Mutations in a helical minibinder against a Flavobacterium DinB family protein

A tyrosine on a helix near the target's C-terminus was the most distinctive residue of the site, offering both an aromatic face and a hydroxyl group. The site was mostly helical, with loops contributing at its edges. The target was a DinB family protein from Flavobacterium, and the sequence used may represent just one domain of it.

Target sequence: MSHFKSDEALLLTTKLYIEAWLLSNRRLHNLIIKLSEEEIYKEISPERNRGIYLLGHLISTTDTMIELLGFDKKRYPELDPIFVSAPDKSGKIFPDFEVLKQNWEKINTVMLEHIENMSPEQWLEKHASVSEDDFKKDPTRNKLNVLISRTNHQNYHLGQLVLLL

Starting binder, 71 residues: MSLEEEVEKAMDELREKAEEAKKAGDPEVAQGMLDVIDQFEFIIKHLKGSEYYEIVLRIALSNLREILNAN

A model of the two together, with the target as the first chain:
């Protein structure tokens, strides 16, 4: 016998994934606030990305996540050509570490204000960058997919950033 | 291959990678993989039979495959 009714099971499933993102985000935040300026500018290993690039990348991709979920407009569109469209060490000029930390704090605050307010059914709606026609062809292109994908992305970069310690 | 067979195959592969990460001394990577396995087990145990089962399972599987291919 099922332990939960269908609608209750969906609610608990979406809560599971919300909590996974929140845990991932809290771990990453706790790491970022411990890192010194010297540490954040080091490469995570020889010839790999620097921590400062990964921080900017996480800010920009989370800013995109906020837009895809319909929580707010993109706040830092100027970061995308620096930290998403270009690789590290390509000659782009970065904002200061303190500015990036402020941006990180703001992006996380926006996520925290909205992420628990969506109903389970809203998580199954199309995300902002897919058309209605494309969504009909592939209903997995929904907000829940964004949540799961971005949680995995955040965890991947957390695993890289711990190497700076 | 059925969706459920694809899921079982992918989960078995992730279990092997989690064991490799533990042996390599990388417990945070291993825990992340075990958390994903727990999420699948929740879906199968509690969502199976609901109208949401197939869509949630397909999303989770697609994301699991991205994890497995990211090495």

All structures and changes in binding described here were predicted by a computational model, and none was observed in an experiment.

The starting binder used mainly its second and third helices. From the second, Gln39, Phe42, Ile43, His46 and Leu47 lay against the target's N-terminal region, between Phe4 and Tyr17. Binder Ser50, in the connecting loop, touched target Ser6. Along the third helix, Tyr52 met target Ser6, Leu10 and Leu124, while Ile55, Ile59, Asn63 and Ile67 followed the target from Pro139 to Asn152. Each round made one mutation in the best design so far and was judged against that design.

Round 1. The mutation I55L, in the binder's third helix, had a positive predicted effect. Leucine packed against the same target loop residues as isoleucine, Pro139 and Thr140, so the contacts alone did not explain the gain. Leucine branches one carbon farther from the backbone and generally suits a helix better, which may have let it sit more comfortably against this loop. The mutation was carried forward.

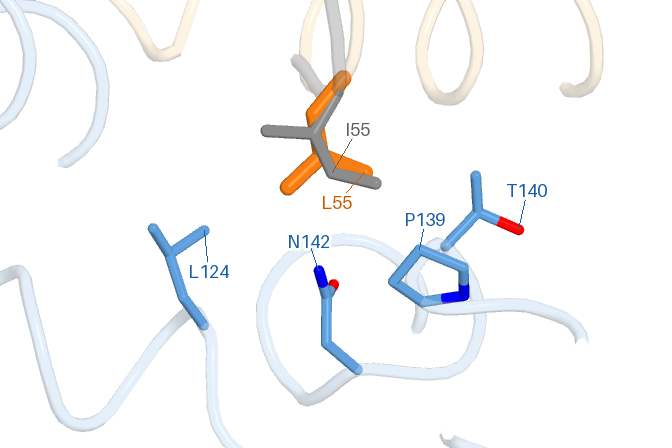
The I55L mutation near target Leu124, Pro139, Thr140 and Asn142, with the old side chain in gray, the new one in orange and the target's residues in blue. Each close-up shows one of several predicted models, with close polar atoms joined by dashes; some don't hold up in repeat predictions, and the text doesn't count them.

Round 2. With A70P, in the binder's C-terminal tail, the design ranked about the same. Alanine had rested against target Tyr156, whereas proline made no lasting contact with the target. Since the loss carried no evident cost, the small methyl group of alanine had probably contributed little. Ala70 was retained.

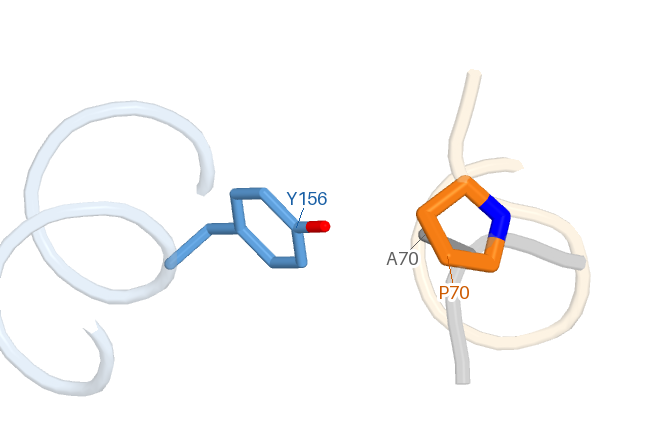
The A70P mutation beside target Tyr156.

Round 3. Y52L, early in the third helix, made the modelled interaction much weaker. Tyrosine had spanned target Ser6, Leu10 and Leu124, and with leucine in its place the binder could no longer be positioned with confidence. Leucine is hydrophobic but shorter and lacks a flat ring, so it may have been unable to bridge these separate parts of the target chain. The binder kept Tyr52.

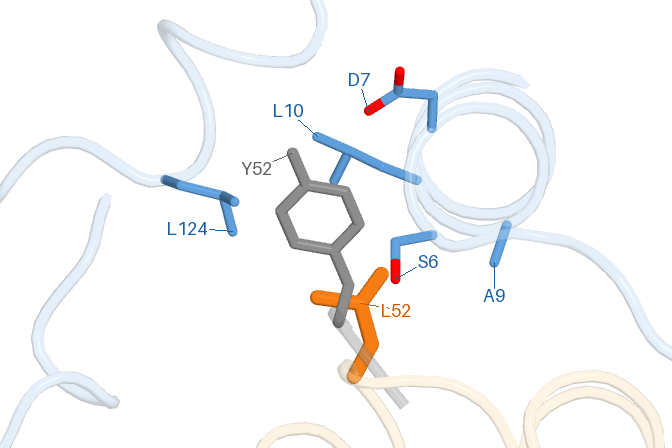
The Y52L mutation with target Ser6, Asp7, Ala9, Leu10 and Leu124.

Round 4. The design carrying V36I, in the second helix, was inferior by the score. Valine had only grazed target Asn152, and the larger isoleucine packed against it. Elsewhere, the salt bridge between binder Asp35 and target Arg27 disappeared. The added methyl group may have shifted the helix slightly, while offering little in return against a polar amide. The mutation was discarded.

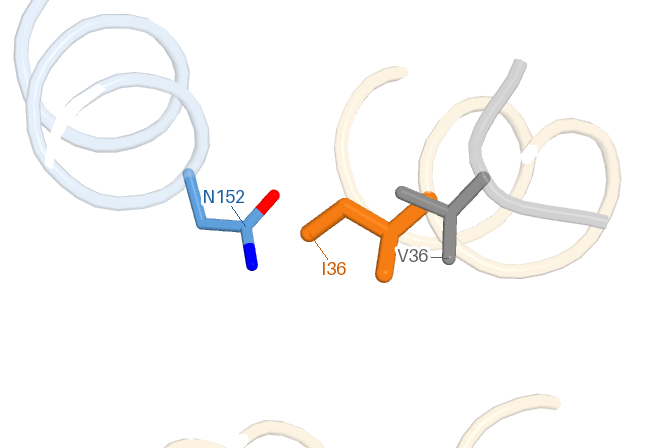
The V36I mutation next to target Asn152.

Round 5. K45R, toward the end of the second helix, ranked far lower. Lys45 had no persistent contact with the target, yet the arginine variant gave no reliable model of the complex. Both residues are long and positively charged, and the contacts offered no explanation for so large an effect. Lysine stayed.

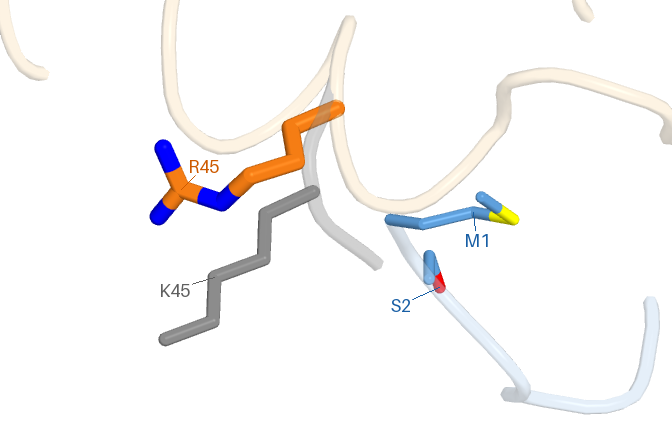
The K45R mutation near target Met1 and Ser2.

Round 6. At the same position, the predicted effect of K45L was strongly negative. Again there was no target contact to lose, and again the binder's placement became uncertain. Neither keeping the charge with arginine nor replacing it with a hydrophobic side chain was tolerated. Lysine may have had a role within the binder itself, but the cause remained unresolved, and this mutation was also dropped.

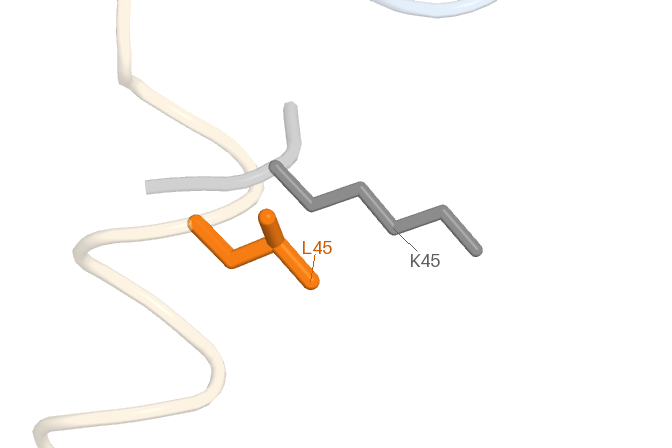
The K45L mutation, with no target residue close enough to be drawn.

Round 7. After I59Y, in the middle of the third helix, the modelled interaction became far weaker. Isoleucine had fitted against target Thr140 and Asn145, whereas the tyrosine variant had no dependable binding position. A long, rigid phenol group was plausibly a poor match for a space that had held a compact aliphatic side chain. Ile59 remained.

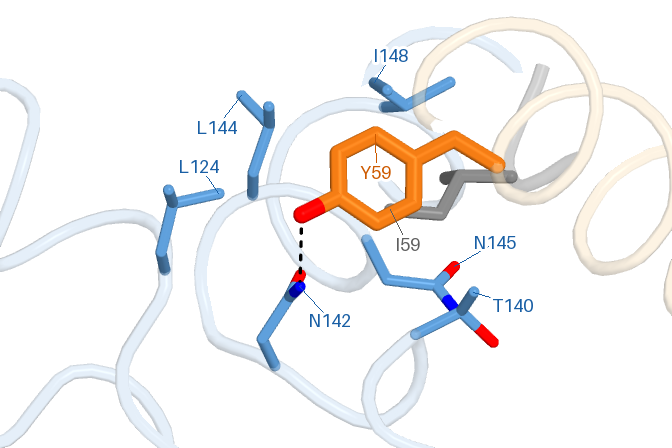
The I59Y mutation among target Leu124, Thr140, Asn142, Leu144, Asn145 and Ile148.

Round 8. V29H, near the start of the second helix, was markedly inferior by the score. Valine had brushed target Gly159, and histidine instead made only marginal contact with Tyr156. The exchange of such light contacts did not account for the size of the drop. One possibility was that a bulkier, polar ring kept this end of the binder from approaching the target helix, where glycine leaves the backbone exposed. Valine was kept.

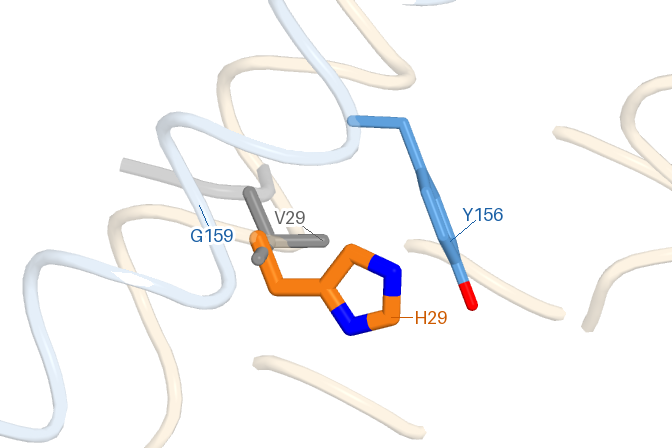
The V29H mutation near target Tyr156 and Gly159.

Round 9. The mutation K48N, in the loop between the second and third helices, ranked much lower. Lysine had made only fleeting contact with target His3, and with asparagine the complex could not be modelled confidently. That faint contact was an unlikely explanation. Asparagine removes a positive charge and has different backbone preferences, so it may have altered the turn that sets the two helices against the target. The mutation was not adopted.

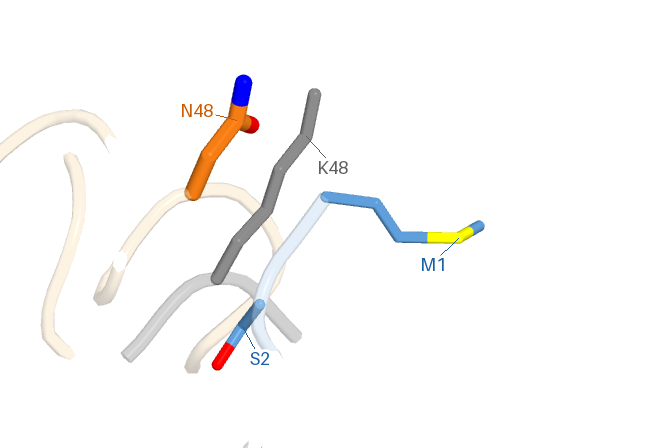
The K48N mutation near target Met1 and Ser2.

Round 10. I59Q had a large negative predicted effect. The isoleucine had packed on target Thr140 and Asn145, and glutamine, like tyrosine before it, left the binder without a well-defined position. Glutamine is slender and flexible, so bulk alone could not explain both results. Both replacements were longer and more polar than isoleucine, suggesting that this position needed a compact nonpolar side chain even though its target partners were polar. Ile59 was again retained.

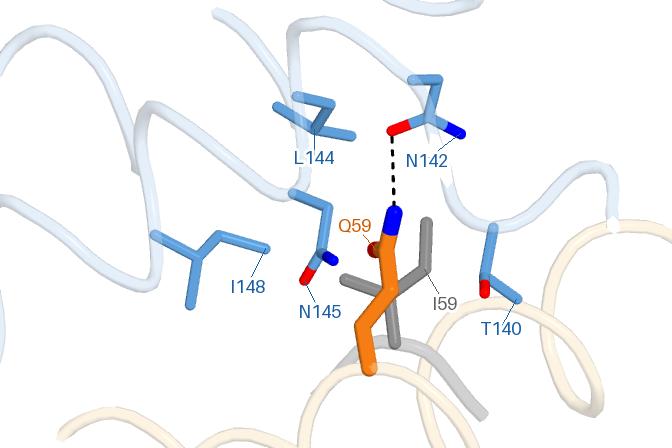
The I59Q mutation with target Thr140, Asn142, Leu144, Asn145 and Ile148.

Round 11. With A70M in the tail, the modelled interaction became much stronger. Alanine had touched only target Tyr156, but methionine packed on both His153 and Tyr156, and its backbone formed a hydrogen bond to Tyr156. A flexible, sulfur-containing side chain lies well against aromatic rings and has a reach that alanine and proline lack, which probably helped anchor the tail. Other contacts appeared as well: binder Asp26 formed a salt bridge with target Arg48, binder Glu28 packed on Gly159, and binder Val29 packed on Tyr156. The salt bridge from binder Asp35 to target Arg27 was lost, so it was evidently dispensable in this arrangement. Met70 joined Leu55 in the best design so far.

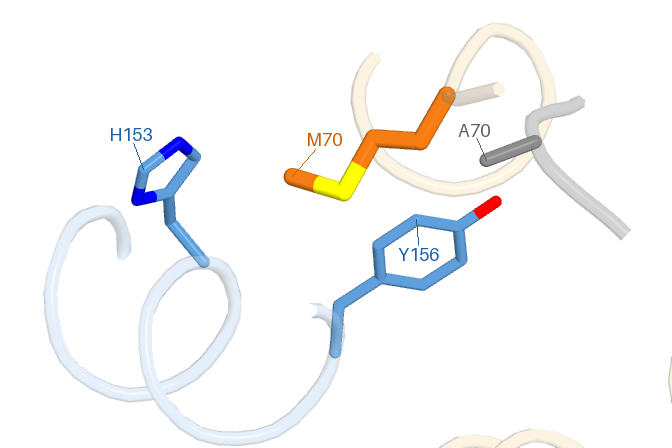
The A70M mutation beside target His153 and Tyr156.

Round 12. S62T, in the third helix, ranked lower. Serine had been in slight contact with target Asn145, and threonine made no consistent target contact. Threonine keeps the hydroxyl but adds a branch next to the backbone, which is generally unfavorable in a helix and may have disturbed the fit beside binder Asn63. Serine was left in place.

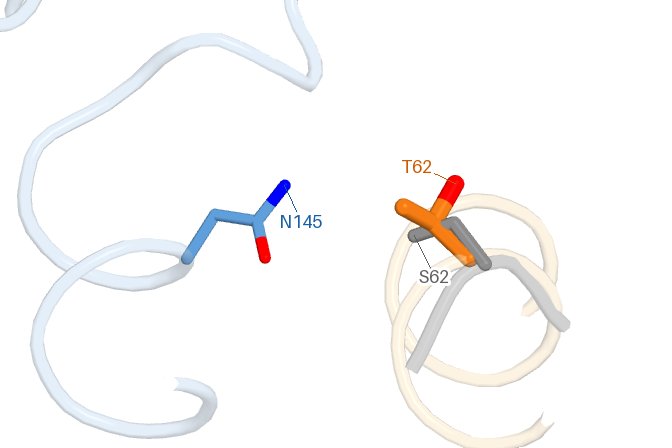
The S62T mutation near target Asn145.

Round 13. The predicted effect of N63D, one position along, was strongly negative. Asparagine had formed hydrogen bonds with target Asn145 and with the backbone of Ser149. Aspartate kept the Ser149 bond and packed on Ile148 and Ser149, but lost the bond to Asn145. It has nearly the same shape as asparagine, but its side chain cannot ordinarily donate a hydrogen bond, and its charge is probably costly to bury here. The binder also lost the Asp26, Glu28 and Val29 contacts gained in round 11, and the return of the salt bridge between binder Asp35 and target Arg27 did not compensate. Asn63 was kept.

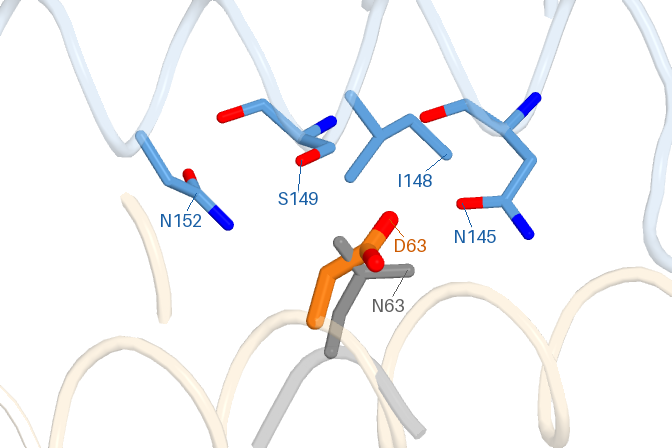
The N63D mutation with target Asn145, Ile148, Ser149 and Asn152.

Round 14. E28D, at the start of the second helix, gave a design that was inferior by the score. Both residues packed on target Gly159 and Val162, and the variant even added packing between binder Val36 and target Asn152, so the contacts did not explain the decline. Aspartate is one methylene shorter, and it may have covered this nonpolar patch less well while holding its charge closer to it. Glutamate stayed.

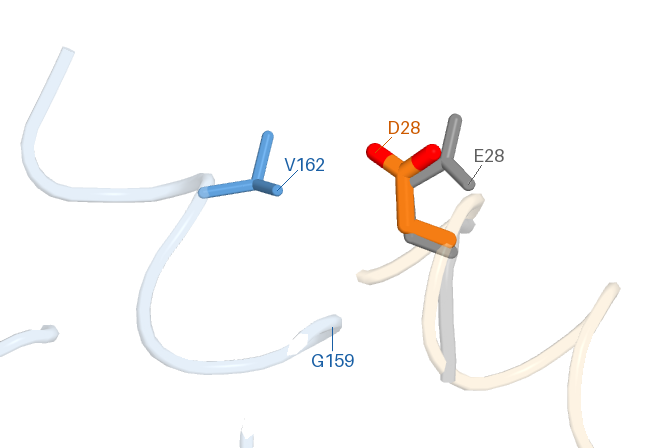
The E28D mutation against target Gly159 and Val162.

Round 15. Q39L, midway along the second helix, weakened the modelled interaction. Leucine lay against target Leu16 and Tyr17, just as glutamine had. New packing appeared between binder Val36 and target Asn152, and between binder Phe40 and target Tyr17, but the backbone hydrogen bond from binder Met70 to target Tyr156 was lost. A more hydrophobic residue might have seemed suited to these partners, yet it may have shifted the binder at the expense of the tail. The mutation was set aside.

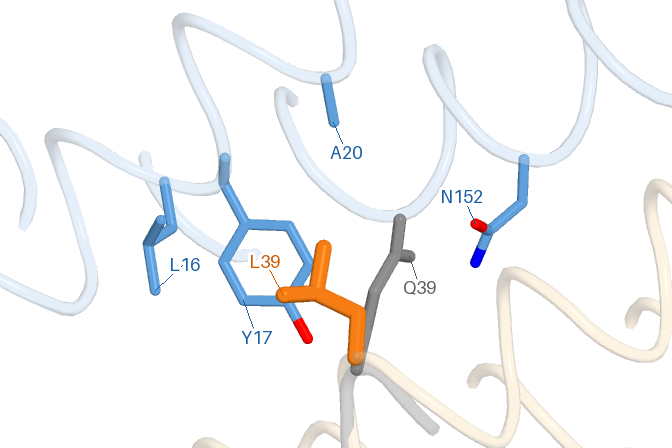
The Q39L mutation near target Leu16, Tyr17, Ala20 and Asn152.

Round 16. The design with H46L, at the end of the second helix, ranked higher. Histidine had packed on target Phe4 and Leu12, and leucine kept both while also reaching Met1 and Ala9. All of these partners are nonpolar, so an aliphatic side chain probably suited the patch better than a polar imidazole ring. Nearby, binder Glu51 gained a hydrogen bond to target Ser6, while binder Phe42 lost its contact with Leu12. Leu46 was carried forward with Leu55 and Met70.

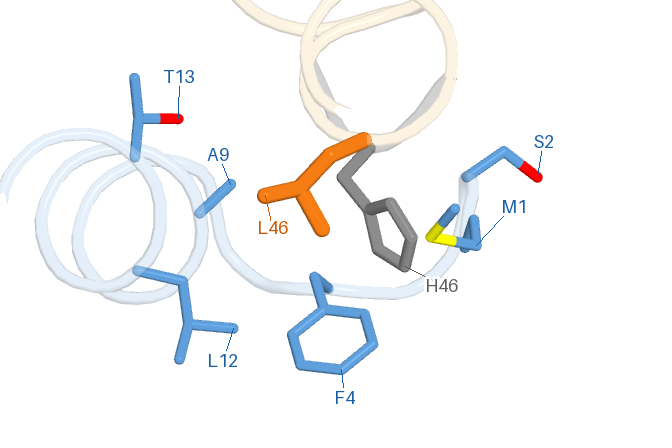
The H46L mutation among target Met1, Ser2, Phe4, Ala9, Leu12 and Thr13.

Round 17. N71M, at the binder's C-terminus, was far inferior by the score. The backbone of Asn71 had formed a hydrogen bond with target Gln160, whereas methionine held no stable contact. The contacts of binder Asp26, Glu28 and Val29 with target Arg48, Gly159 and Tyr156 also vanished. Although the lost hydrogen bond came from the backbone, the side chain apparently influenced how the tail lay, and with it how this whole end of the binder sat. Asparagine was retained.

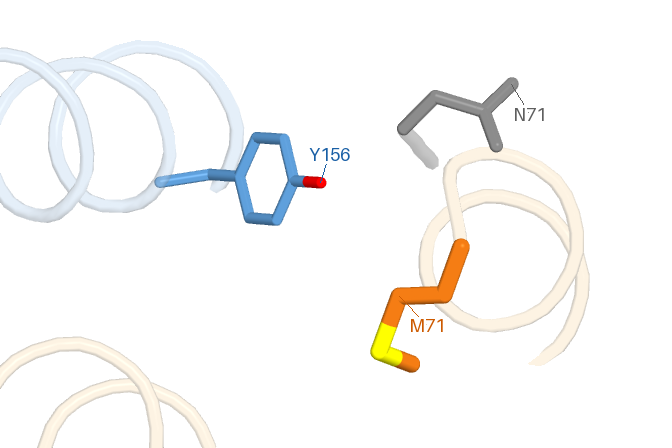
The N71M mutation near target Tyr156.

Round 18. The predicted effect of Y52F was essentially neutral. Phenylalanine packed on target Ser6, Leu10 and Leu124, as tyrosine had. Together with the much poorer leucine variant of round 3, this suggested that the aromatic ring mattered and the hydroxyl contributed little. With no clear gain, Tyr52 stayed.

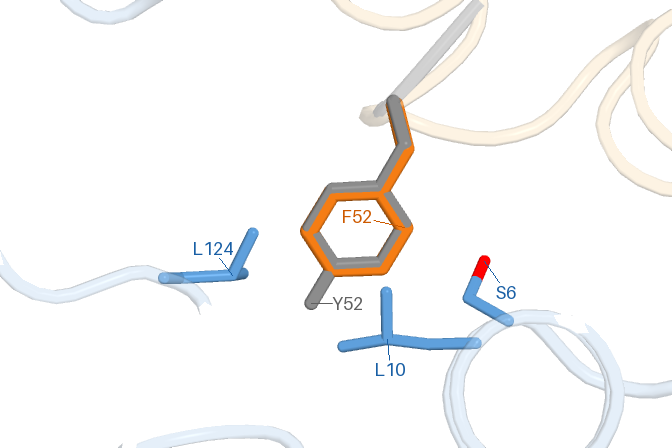
The Y52F mutation against target Ser6, Leu10 and Leu124.

Round 19. L55M left the modelled interaction about as strong as before. Leucine had packed on target Pro139 and Thr140, while methionine contacted Leu124 instead, and binder Arg58 took up packing on Thr140. The exchanged contacts may have roughly balanced. Neither leucine nor methionine branches next to the backbone as the original isoleucine did, which was consistent with the interpretation of round 1. Leu55 was kept.

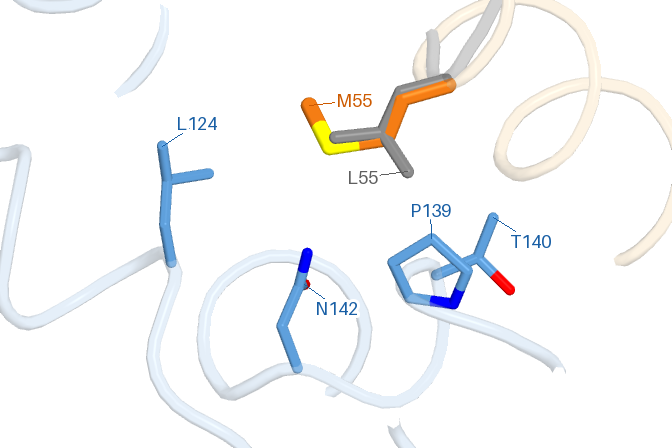
The L55M mutation near target Leu124, Pro139, Thr140 and Asn142.

The best design overall came from round 16 and combined H46L, I55L and A70M. It ranked far higher than the starting binder, and its interface was predicted with confidence.

Final binder sequence: MSLEEEVEKAMDELREKAEEAKKAGDPEVAQGMLDVIDQFEFIIKLLKGSEYYELVLRIALSNLREILNMN

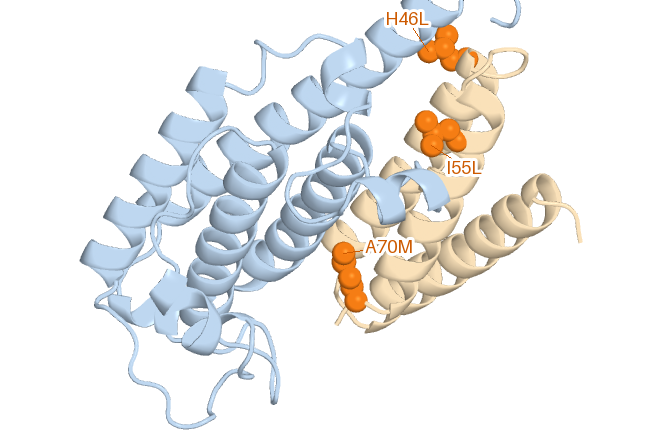
The whole final complex, with the target in pale blue, the binder in pale orange and the side chains that differ from the start shown as orange spheres.

The predictions favored a binder that held both ends of this site. At one end, the nonpolar patch of target Met1, Phe4, Ala9 and Leu12 preferred leucine to histidine at binder position 46, and target Ser6, Leu10 and Leu124 called for an aromatic ring at 52, either tyrosine or phenylalanine. At the other end, the largest gain came from methionine at binder position 70, lying against target His153 and Tyr156. That end also favored binder Asn71, whose backbone bonded to target Gln160, along with Glu28 and a small nonpolar Val29 against the target helix around Gly159. The salt bridge from binder Asp26 to target Arg48 accompanied this arrangement, although it was not tested directly.

Between the ends, the predictions favored leucine or methionine at binder position 55, compact nonpolar isoleucine at 59 against target Thr140 and Asn145, and a neutral amide at 63 to hydrogen bond with Asn145. They argued against longer polar residues at 59, a negative charge at 63, an extra methyl group at 36 or 62, and added hydrophobicity at 39 or 71. They also favored leaving binder Lys45 and Lys48 unchanged, although neither made substantial contact with the target and their roles remained unexplained.